# Fitting an antibody Fv to the RelG toxin

This site on the bacterial toxin RelG posed a mixed chemical problem. Leucines and an isoleucine lay among lysines, arginines and glutamates, across helices and neighboring strands. A binder had to cover nonpolar surface while accommodating charges of both signs.

Target sequence: MAWRAELSPRALKQLSKLDKPTARRIIDYLRETASGEDPRSRGKGLTGNLAGLWRYRVGNYRIIASIEDDELLILAINIDHRSRIYR

Starting Fv: VH: QVQLQQSGPRLVRPSQTLSLTCAISGDSLNKRGVSWSWIRQSPSRGLEWLGRTWLKYGRVDDYAVSVKSRITVNPDTSRNQFTLQLNSVTPEDTALYYCARGVRSALSPHPTFDYWGQGTLVTVSS VL: QSALTQPASVSGSPGQSITISCTGTSSDFGFDGSVSWYQQHPDKAPKVLLYEVSKRASGVSSRFSGSKSGNTASLTISGLQAEDQADYHCSSTRNLIIDVFGGGTKLTVL

In silico complex, binder last:
């Protein structure tokens, strides 16, 4: 069984505001992460208000994801620049 | 079986607001990978996508640049329907209006409009 | 804004194959170059034929096929039949979130 990656509508809209090479890098990162055996082998688990979510980094961007084990799904829900609003 | 049923007025005066409703049966508004769009058609412009709403994982709306300042697409989950509101209409807004379901797969940005309403011809004139 | 360019009309005889083109810029097609195609008979809503360039929607005949090379997508209808007489529209998504349609192609079956 293989993992799959998907973009939430919010994440897709955030990608639409980035230059194409950067958006491509983020998409390729998500695809590569899903092709592996363990989506949690990269990134870091979040705590506090975002407990239960996962965070990946690509360049100066962070990807907040929900890892749905029952569906083998990595759902990217937020993509934002690290330096904006320390969240 | 998914069906989209449209309703709304067919004649609207200039400067007024055009409101159309699309009722959905056989599916849910709040479904992953699904958006709900309005698309219009006229002889001079052909098919023109106006806007969409996504509900699952928080509401996100996207609107065409040409109408962005005048359009709202509103979902109503309790009635399983969504509406088009287009403000300050002119005769150039005369068109056949469709609602449509858009389905997007995985990491692809482009949706497939797999179910369409029956169409509502709206005339904007005095 | 750029629009997807289609020929205004195409014609063919029963049993022949015809191809309808759809040309845009790289920004008119998303990262994966995804394109969908719609058939519209007079006084009816469009019906999806193909999605993701070449995948057939449920119930669509294998006579309909799609391809894309560079910034030009193509719909091919083989074994042309009278009921294929209709308008055909291509669609994609510009800048990841703005859906666009081609101008439409009227297919006449002679």
């Amino acid at each position: 069984m293989a993992w799959r990656a998907e973009l939430s509508p919010r994440a897709l809209k955030q990608l639409s505001k980035l230059d194409k090479p950067t958006a491509r890098r983020i998409i390729d990162y998500l695809r590569e992460t899903a092709s592996g055996e363990d989506p949690r082998s990269r990134g870091k688990g979040l705590t506090g208000n975002l407990a239960g979510l996962w965070r990946y980094r690509v360049g100066n961007y962070r990807i907040i994801a929900s890892i749905e084990d029952d569906e083998l799904l990595i759902l990217a829900i937020n993509i934002d620049h690290r330096s904006r609003i320390y969240r | 079986q998914v069906q989209l049923q449209q309703s709304g007025p067919r004649l609207v005066r200039p400067s007024q607001t055009l409101s159309l409703t699309c009722a959905i049966s056989g599916d849910s508004l709040n479904k992953r990978g699904v958006s709900w769009s309005w698309i219009r058609q006229s002889p001079s412009r052909g098919l023109e996508w106006l806007g969409r709403t996504w509900l699952k994982y928080g509401r996100v709306d996207d609107y065409a640049v040409s109408v962005k300042s005048r359009i709202t697409v509103n979902p109503d989950t309790s009635r399983n329907q969504f509406t088009l509101q287009l403000n300050s209409v002119t005769p150039e807004d005369t068109a056949l209006y469709y609602c449509a379901r858009g389905v997007r797969s995985a990491l692809s940005p482009h949706p497939t409009f797999d179910y369409w309403g029956q169409g509502t011809l709206v005339t904007v004139s005095s | 804004q750029s629009a997807l360019t289609q020929p205004a009309s195409v014609s063919g005889s029963p049993g022949q194959s015809i191809t309808i083109s759809c040309t845009g810029t790289s920004s008119d097609f998303g990262f994966d170059g995804s394109v969908s195609w719609y058939q519209q008979h007079p006084d009816k809503a469009p019906k999806v034929l193909l999605y993701e360039v070449s995948k057939r929607a449920s119930g669509v005949s294998s006579r309909f096929s799609g391809s894309k090379s560079g910034n030009t997508a193509s719909l091919t209808i083989s074994g042309l039949q009278a009921e294929d007489q209709a308008d055909y529209h291509c669609s994609s998504t510009r800048n990841l979130i703005i859906d666009v349609f081609g101008g439409g192609t009227k297919l006449t079956v002679l």

All structures and effects on binding here came from a structure prediction model, so they are presumably sensible estimates, but none was measured. Residues are numbered sequentially along each chain, not by an antibody scheme. Each design was made from, and compared with, the best one so far, called the template.

## Design 1: heavy-chain R104I

Heavy-chain R104, in CDR-H3, hydrogen-bonded to the backbone of RelG L7 and lay against L12. Its replacement with isoleucine was predicted to weaken binding greatly. The complex could not be modelled with confidence, so no new contacts could be assigned. An isoleucine side chain cannot donate that hydrogen bond, and its branched, nonpolar bulk may also have suited the loop poorly.

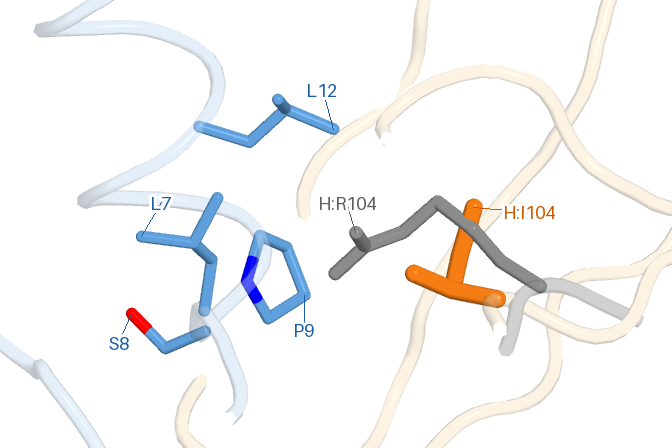
Heavy-chain R104I near RelG L7, S8, P9 and L12, with the old side chain in gray, the new one in orange and target residues in blue. Each close-up shows one of several predicted models, with close polar atoms joined by dashes; the text follows the consensus of the predictions, so the two can differ.

## Design 2: heavy-chain Y57E/R104T

Heavy-chain Y57, in CDR-H2, rested on RelG L75, while heavy-chain R104 contacted RelG L7 and L12. The two replacements left predicted binding about the same, and the template was kept. The glutamate still reached L75, the threonine found no lasting partner, and heavy-chain R32 lost its salt bridge to RelG E6. The arginine at 104 was dispensable in this pairing, so its lost hydrogen bond probably did not fully explain design 1.

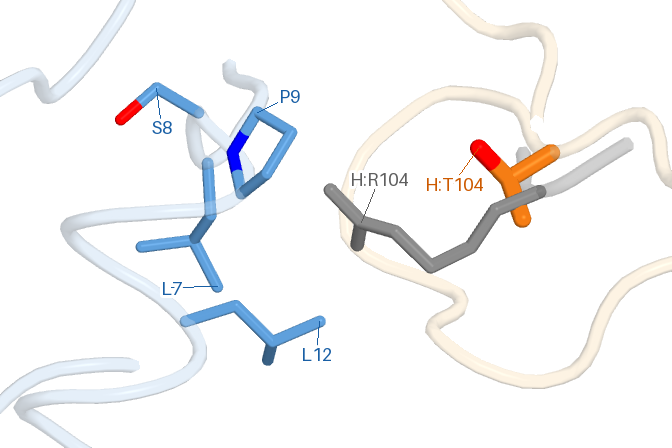
Heavy-chain R104T beside RelG L7, S8, P9 and L12.

## Design 3: heavy-chain R32F/A106G

Heavy-chain R32, in CDR-H1, formed salt bridges with RelG E6 and E71, close to the like charge of RelG R4. Heavy-chain A106, in CDR-H3, only grazed RelG A5, E6 and L7. Together, the replacements were expected neither to help nor to hurt. The phenylalanine lay against RelG E6 and L75, and the glycine's contact remained faint. Nonpolar packing may have compensated for the salt bridges, or the two changes may have offset each other.

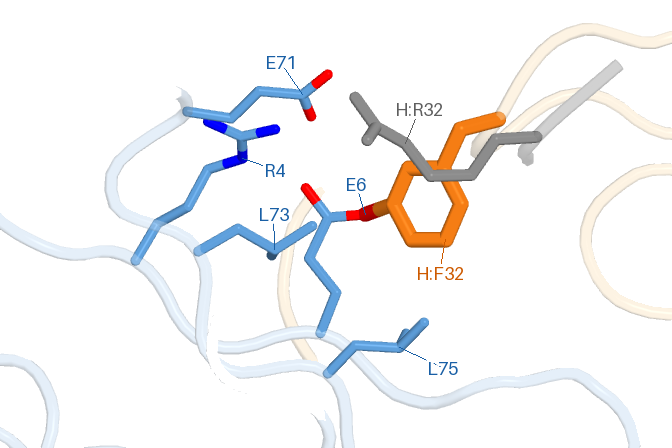
Heavy-chain R32F among RelG R4, E6, E71, L73 and L75.

## Design 4: light-chain I97D

Light-chain I97, in CDR-L3, sat against K13 and S16 on a RelG helix. Aspartate here gave a predicted loss. It kept the S16 contact and formed a salt bridge with K13, but heavy-chain D61 lost its backbone hydrogen bond to that lysine, and light-chain L96 left RelG L12. The ion pair and other new contacts nearby probably did not repay the lost packing and the cost of stripping water from a carboxylate.

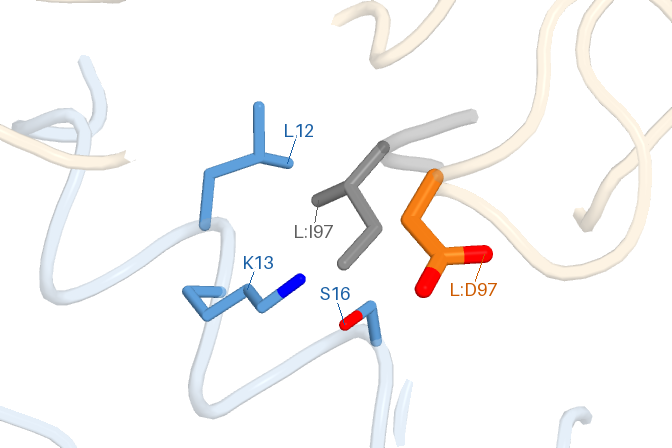
Light-chain I97D with RelG L12, K13 and S16.

## Design 5: heavy-chain D61E/A106F

Heavy-chain D61, in CDR-H2, hydrogen-bonded through its backbone to RelG K13, and heavy-chain A106 skimmed the target strand from A5 to L7. The predicted effect of the pair was neutral. Glutamate preserved the hydrogen bond, as suits a main-chain interaction, and phenylalanine leaned on RelG R4 and A5. A ring could apparently be accommodated at 106, though with no evident benefit in this combination.

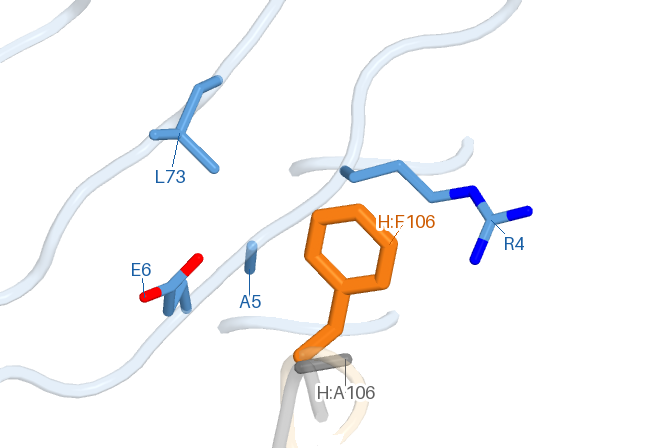
Heavy-chain A106F near RelG R4, A5, E6 and L73.

## Design 6: heavy-chain R32N/W54Y

Heavy-chain R32 paired with RelG E6 and E71, and heavy-chain W54, in CDR-H2, covered RelG P9. With asparagine and tyrosine in their places, binding was expected to stay much as it was. The asparagine only brushed E6, while the tyrosine kept the proline contact. Either aromatic ring seemed able to serve there, and the arginine's salt bridges again appeared replaceable.

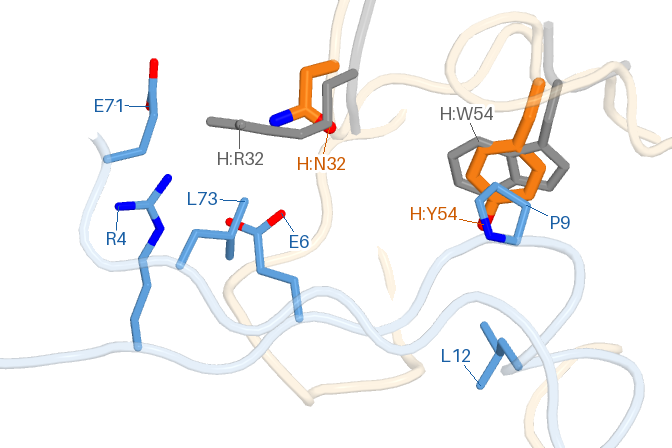
Heavy-chain R32N/W54Y with RelG residues including R4, E6, P9 and E71.

## Design 7: heavy-chain V60L/L107V

Heavy-chain V60, in CDR-H2, touched RelG P9 and R10. Heavy-chain L107, in CDR-H3, nestled between the target's A5–L7 strand and its helix residues I27 and R31. This design was expected to be a much weaker binder, and it yielded no reliable arrangement of the complex. Valine may have been too short to span strand and helix, or leucine may have crowded P9. Neither replacement was tested alone.

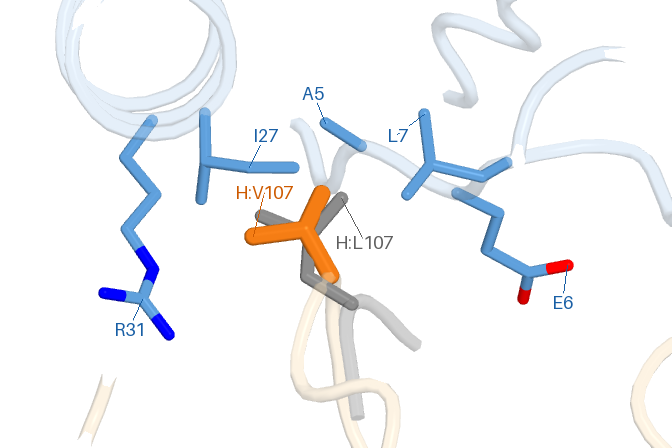
Heavy-chain L107V with RelG A5, E6, L7, I27 and R31.

## Design 8: heavy-chain R32A/A106S

These replacements removed the arginine paired with RelG E6 and E71 and added a hydroxyl where alanine had grazed the target's A5–L7 strand. The predicted effect was negative. The Fv shifted, bringing the new alanine against RelG E68 and the serine just within reach of RelG A5 and R31. CDR-H2 gained contacts, but heavy-chain L107 left RelG R31, and hydrogen bonds to RelG K13 and K20 disappeared. The cost may have come from this broad repositioning.

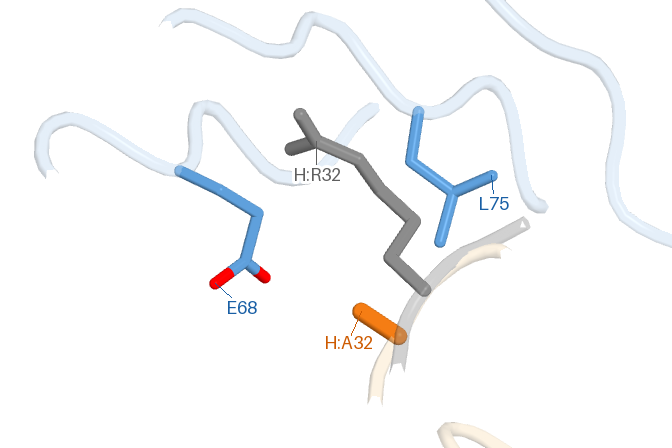
Heavy-chain R32A near RelG E68 and L75, with the old binder overlaid on the new pose.

## Design 9: heavy-chain A106V

Heavy-chain A106, in light contact with RelG A5, E6 and L7, was changed to valine on its own. This was predicted to weaken binding, although valine packed against RelG R4, A5 and E6. Since phenylalanine had been tolerated in design 5, size alone was an unlikely cause. Branching right beside the backbone may have hindered the loop's approach to the strand.

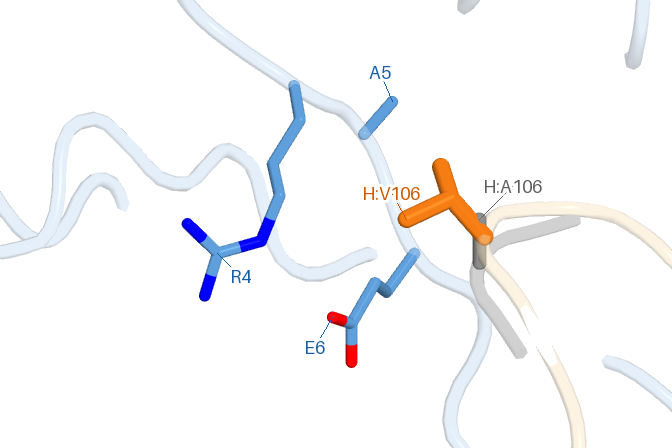
Heavy-chain A106V beside RelG R4, A5 and E6.

## Design 10: heavy-chain G33R/light-chain L96F

Heavy-chain G33, in CDR-H1, had no persistent target contact, while light-chain L96, in CDR-L3, lay on RelG L12, L15 and S16. The pair brought a predicted gain and became the template.

The arginine formed a salt bridge with RelG E6 despite the nearby positive charge of R4. The phenylalanine kept the leucine's partners and extended to RelG A23. Added charge pairing, fuller coverage of the helices, or both presumably outweighed two lost contacts, those of heavy-chain L107 with RelG I27 and light-chain S26 with RelG K20.

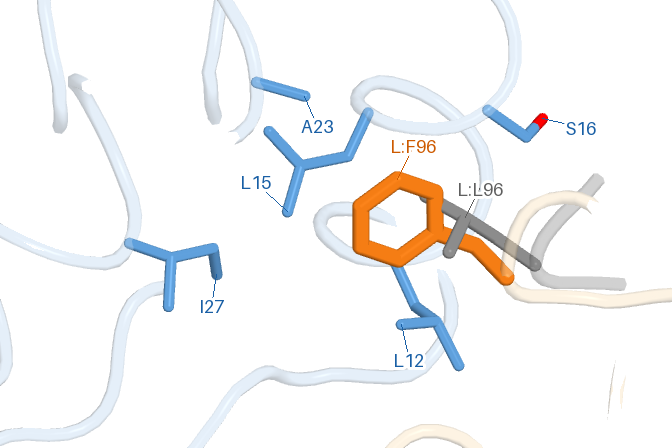
Light-chain L96F among RelG L12, L15, S16, A23 and I27.

## Design 11: heavy-chain R33E/A106V

Heavy-chain R33 now paired with RelG E6, and heavy-chain A106 still skirted the same strand. Reversing the charge and introducing valine was expected to hurt badly. The glutamate made no stable contact, and the valine pressed on E6. Repulsion from the target's glutamates plausibly added to the valine penalty seen in design 9.

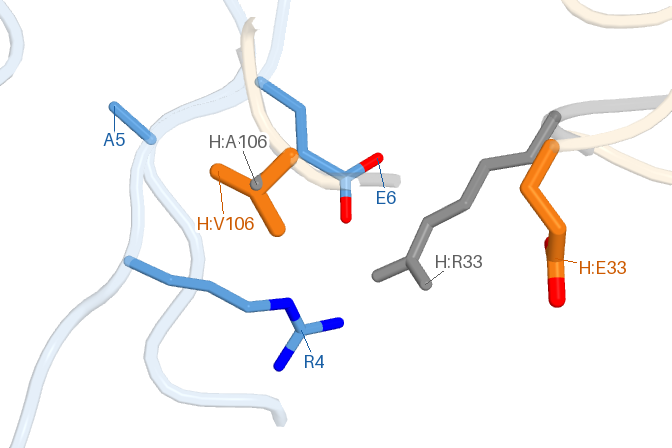
Heavy-chain R33E/A106V near RelG R4, A5 and E6.

## Design 12: heavy-chain R59E/light-chain S27Y

Heavy-chain R59, in CDR-H2, had only a glancing contact with RelG R10, and light-chain S27, in CDR-L1, had no regular partner. Predicted binding was essentially unchanged, so neither replacement was carried forward. Neither new side chain engaged the target. Elsewhere, heavy-chain A106 gained a main-chain hydrogen bond with RelG L7 while heavy-chain R33 lost its salt bridge to RelG E6, changes that may have cancelled.

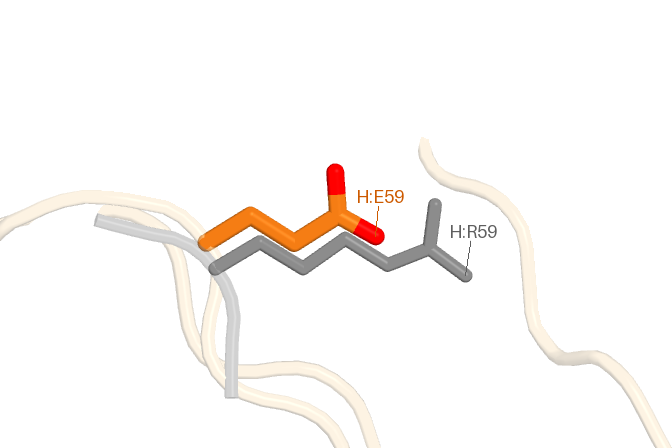
Heavy-chain R59E, with no target residue close enough to draw.

## Design 13: light-chain D32Y/G33N

Neither light-chain D32 nor G33, both in CDR-L1, was in steady contact with RelG. Replacing them with tyrosine and asparagine was predicted to strengthen binding, and this design became the template. The new residues also lacked steady contacts, so direct interactions did not explain the result. A change in the loop's shape or charge was one possibility.

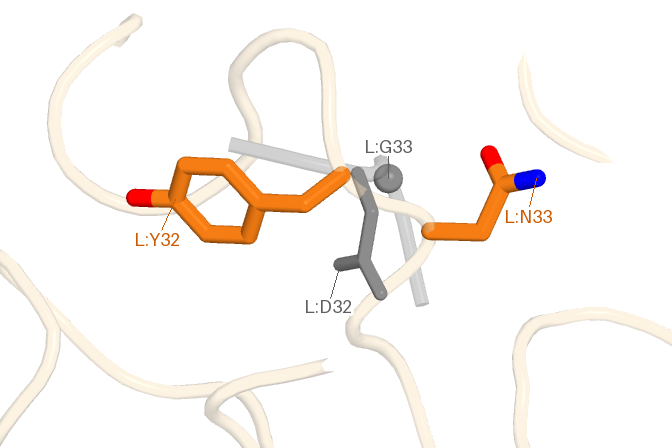
Light-chain D32Y/G33N, with no RelG residue near enough to be shown.

## Design 14: heavy-chain S108T/light-chain F96L

Heavy-chain S108, in CDR-H3, had no consistent partner. Light-chain F96 covered RelG L12, L15, S16, A23 and, in this template, I27. The result was expected to be a weaker binder. The threonine stayed unengaged, the leucine reached only L15 and S16, and heavy-chain R32 switched a salt bridge from RelG E68 to E6. Reduced hydrophobic coverage was the likeliest cause, though the threonine could have contributed.

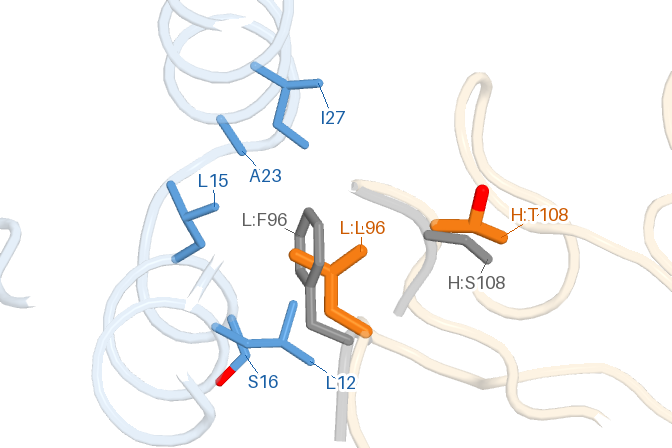
Heavy-chain S108T/light-chain F96L with RelG L12, L15, S16, A23 and I27.

## Design 15: heavy-chain V60T/light-chain I97L

Heavy-chain V60 rested on RelG P9 and R10, and light-chain I97 on RelG L12, K13 and S16. These two replacements produced a predicted loss. The threonine kept P9 but traded R10 for K13, the leucine retained the isoleucine's partners, and heavy-chain R32 again moved from RelG E68 to E6. The contacts offered no clear explanation, although a hydroxyl in a nonpolar spot or a different branching pattern could have worsened the fit.

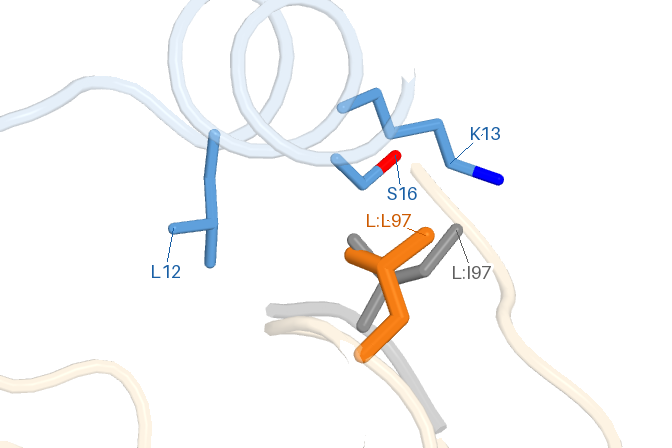
Light-chain I97L beside RelG L12, K13 and S16.

## Design 16: heavy-chain R33Y/light-chain I97T

Heavy-chain R33 held its salt bridge to RelG E6, and light-chain I97 lay along RelG L12, K13 and S16. Tyrosine and threonine in their places were expected to hurt. The tyrosine contacted RelG E6, E71 and L73 and hydrogen-bonded to E71, while the threonine no longer reached S16. Even with extra CDR-H2 packing on RelG S8 and I77, the new contacts apparently could not make up for the lost charge, the smaller and more polar residue at light-chain 97, or both.

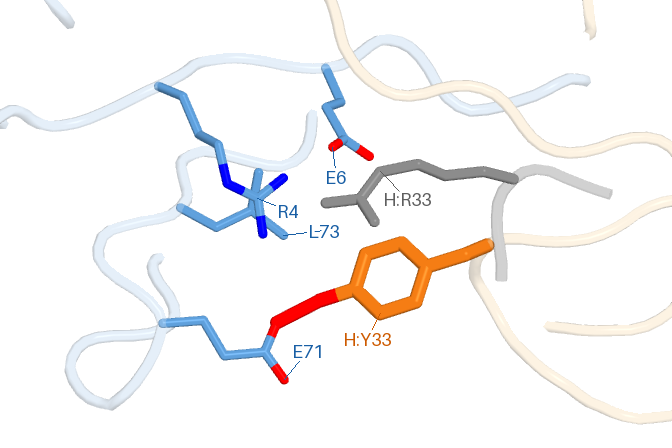
Heavy-chain R33Y among RelG R4, E6, E71 and L73.

## Design 17: heavy-chain A106G

Heavy-chain A106, still just brushing RelG A5, E6 and L7, was replaced by glycine with no other change. The predicted gain was large, and the design became the template.

The glycine backbone hydrogen-bonded to RelG E6 and to the main chain of L7. Removing the methyl group probably let CDR-H3 settle against the strand. In design 3, the same replacement had formed neither bond, so its benefit may have been masked by heavy-chain R32F or may have depended on the replacements adopted since.

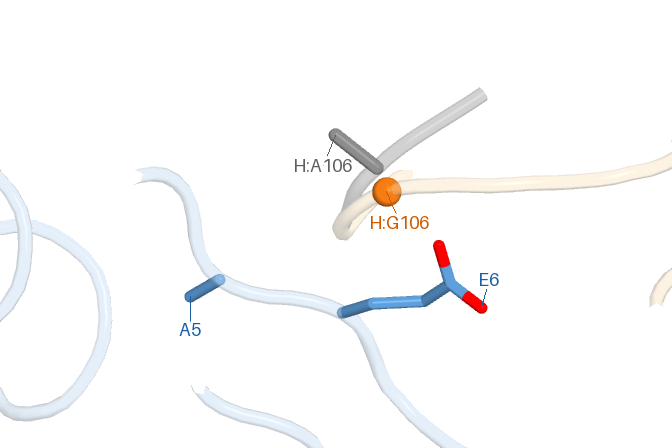
Heavy-chain A106G beside RelG A5 and E6.

## Design 18: heavy-chain G106D/light-chain Y32D

Heavy-chain G106 was bonded to RelG E6 and L7. In this template, light-chain Y32 had come to rest on RelG I27 and hydrogen-bonded to D28. Aspartate at both positions was predicted to weaken binding sharply.

The heavy-chain aspartate paired with RelG R4 but sat near the negative E6 and lacked the backbone bonds. The light-chain aspartate exchanged the tyrosine's contacts for a salt bridge to RelG R31, and heavy-chain R33 lost one to RelG E71. The new ion pairs were probably poor substitutes for backbone pairing and aromatic packing.

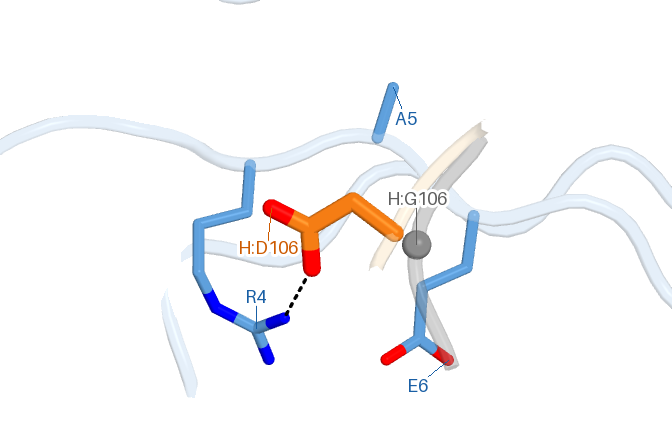
Heavy-chain G106D near RelG R4, A5 and E6.

## Heavy-chain G33R/A106G with light-chain D32Y/G33N/L96F

Design 17 was the best overall, combining its glycine with the replacements from designs 10 and 13. Its interface was modelled with confidence, and it was expected to be a much stronger binder than the starting Fv.

Final Fv: VH: QVQLQQSGPRLVRPSQTLSLTCAISGDSLNKRRVSWSWIRQSPSRGLEWLGRTWLKYGRVDDYAVSVKSRITVNPDTSRNQFTLQLNSVTPEDTALYYCARGVRSGLSPHPTFDYWGQGTLVTVSS VL: QSALTQPASVSGSPGQSITISCTGTSSDFGFYNSVSWYQQHPDKAPKVLLYEVSKRASGVSSRFSGSKSGNTASLTISGLQAEDQADYHCSSTRNFIIDVFGGGTKLTVL

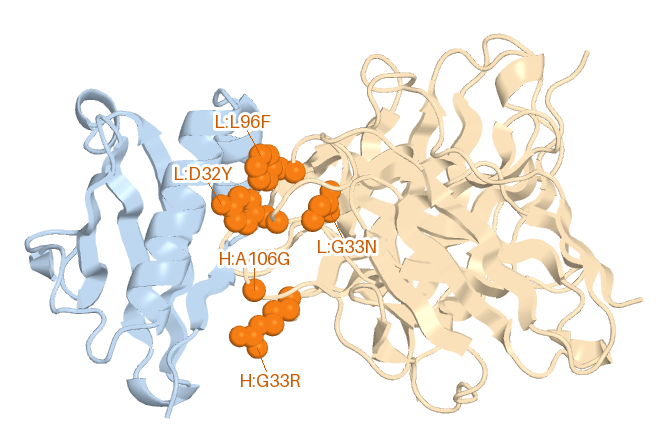
The whole final complex, with RelG in pale blue, the Fv in pale orange and side chains that differ from the start as orange spheres.

## What the predictions favored

Along the RelG strand, the predictions favored glycine at heavy-chain 106 for backbone pairing, with heavy-chain L107 reaching across to the helix. Arginines at heavy-chain 32 and 33 met RelG E6, E68 and E71, and position 32 seemed the more tolerant.

On the helices, they favored substantial hydrophobic side chains: phenylalanine at light-chain 96, isoleucine at 97 and probably tyrosine at 32. An aromatic ring at heavy-chain 54 and valine at 60 covered RelG P9, while heavy-chain D61 and D62 held RelG K13.

The clearest things to avoid, each tested alone, were valine at heavy-chain 106, isoleucine at heavy-chain 104 and aspartate at light-chain 97. Paired replacements also argued against acids at heavy-chain 33 or 106 and against shortening heavy-chain L107. Although this surface offered many basic residues, designs that traded packing or backbone hydrogen bonds for salt bridges to them were predicted to bind more weakly.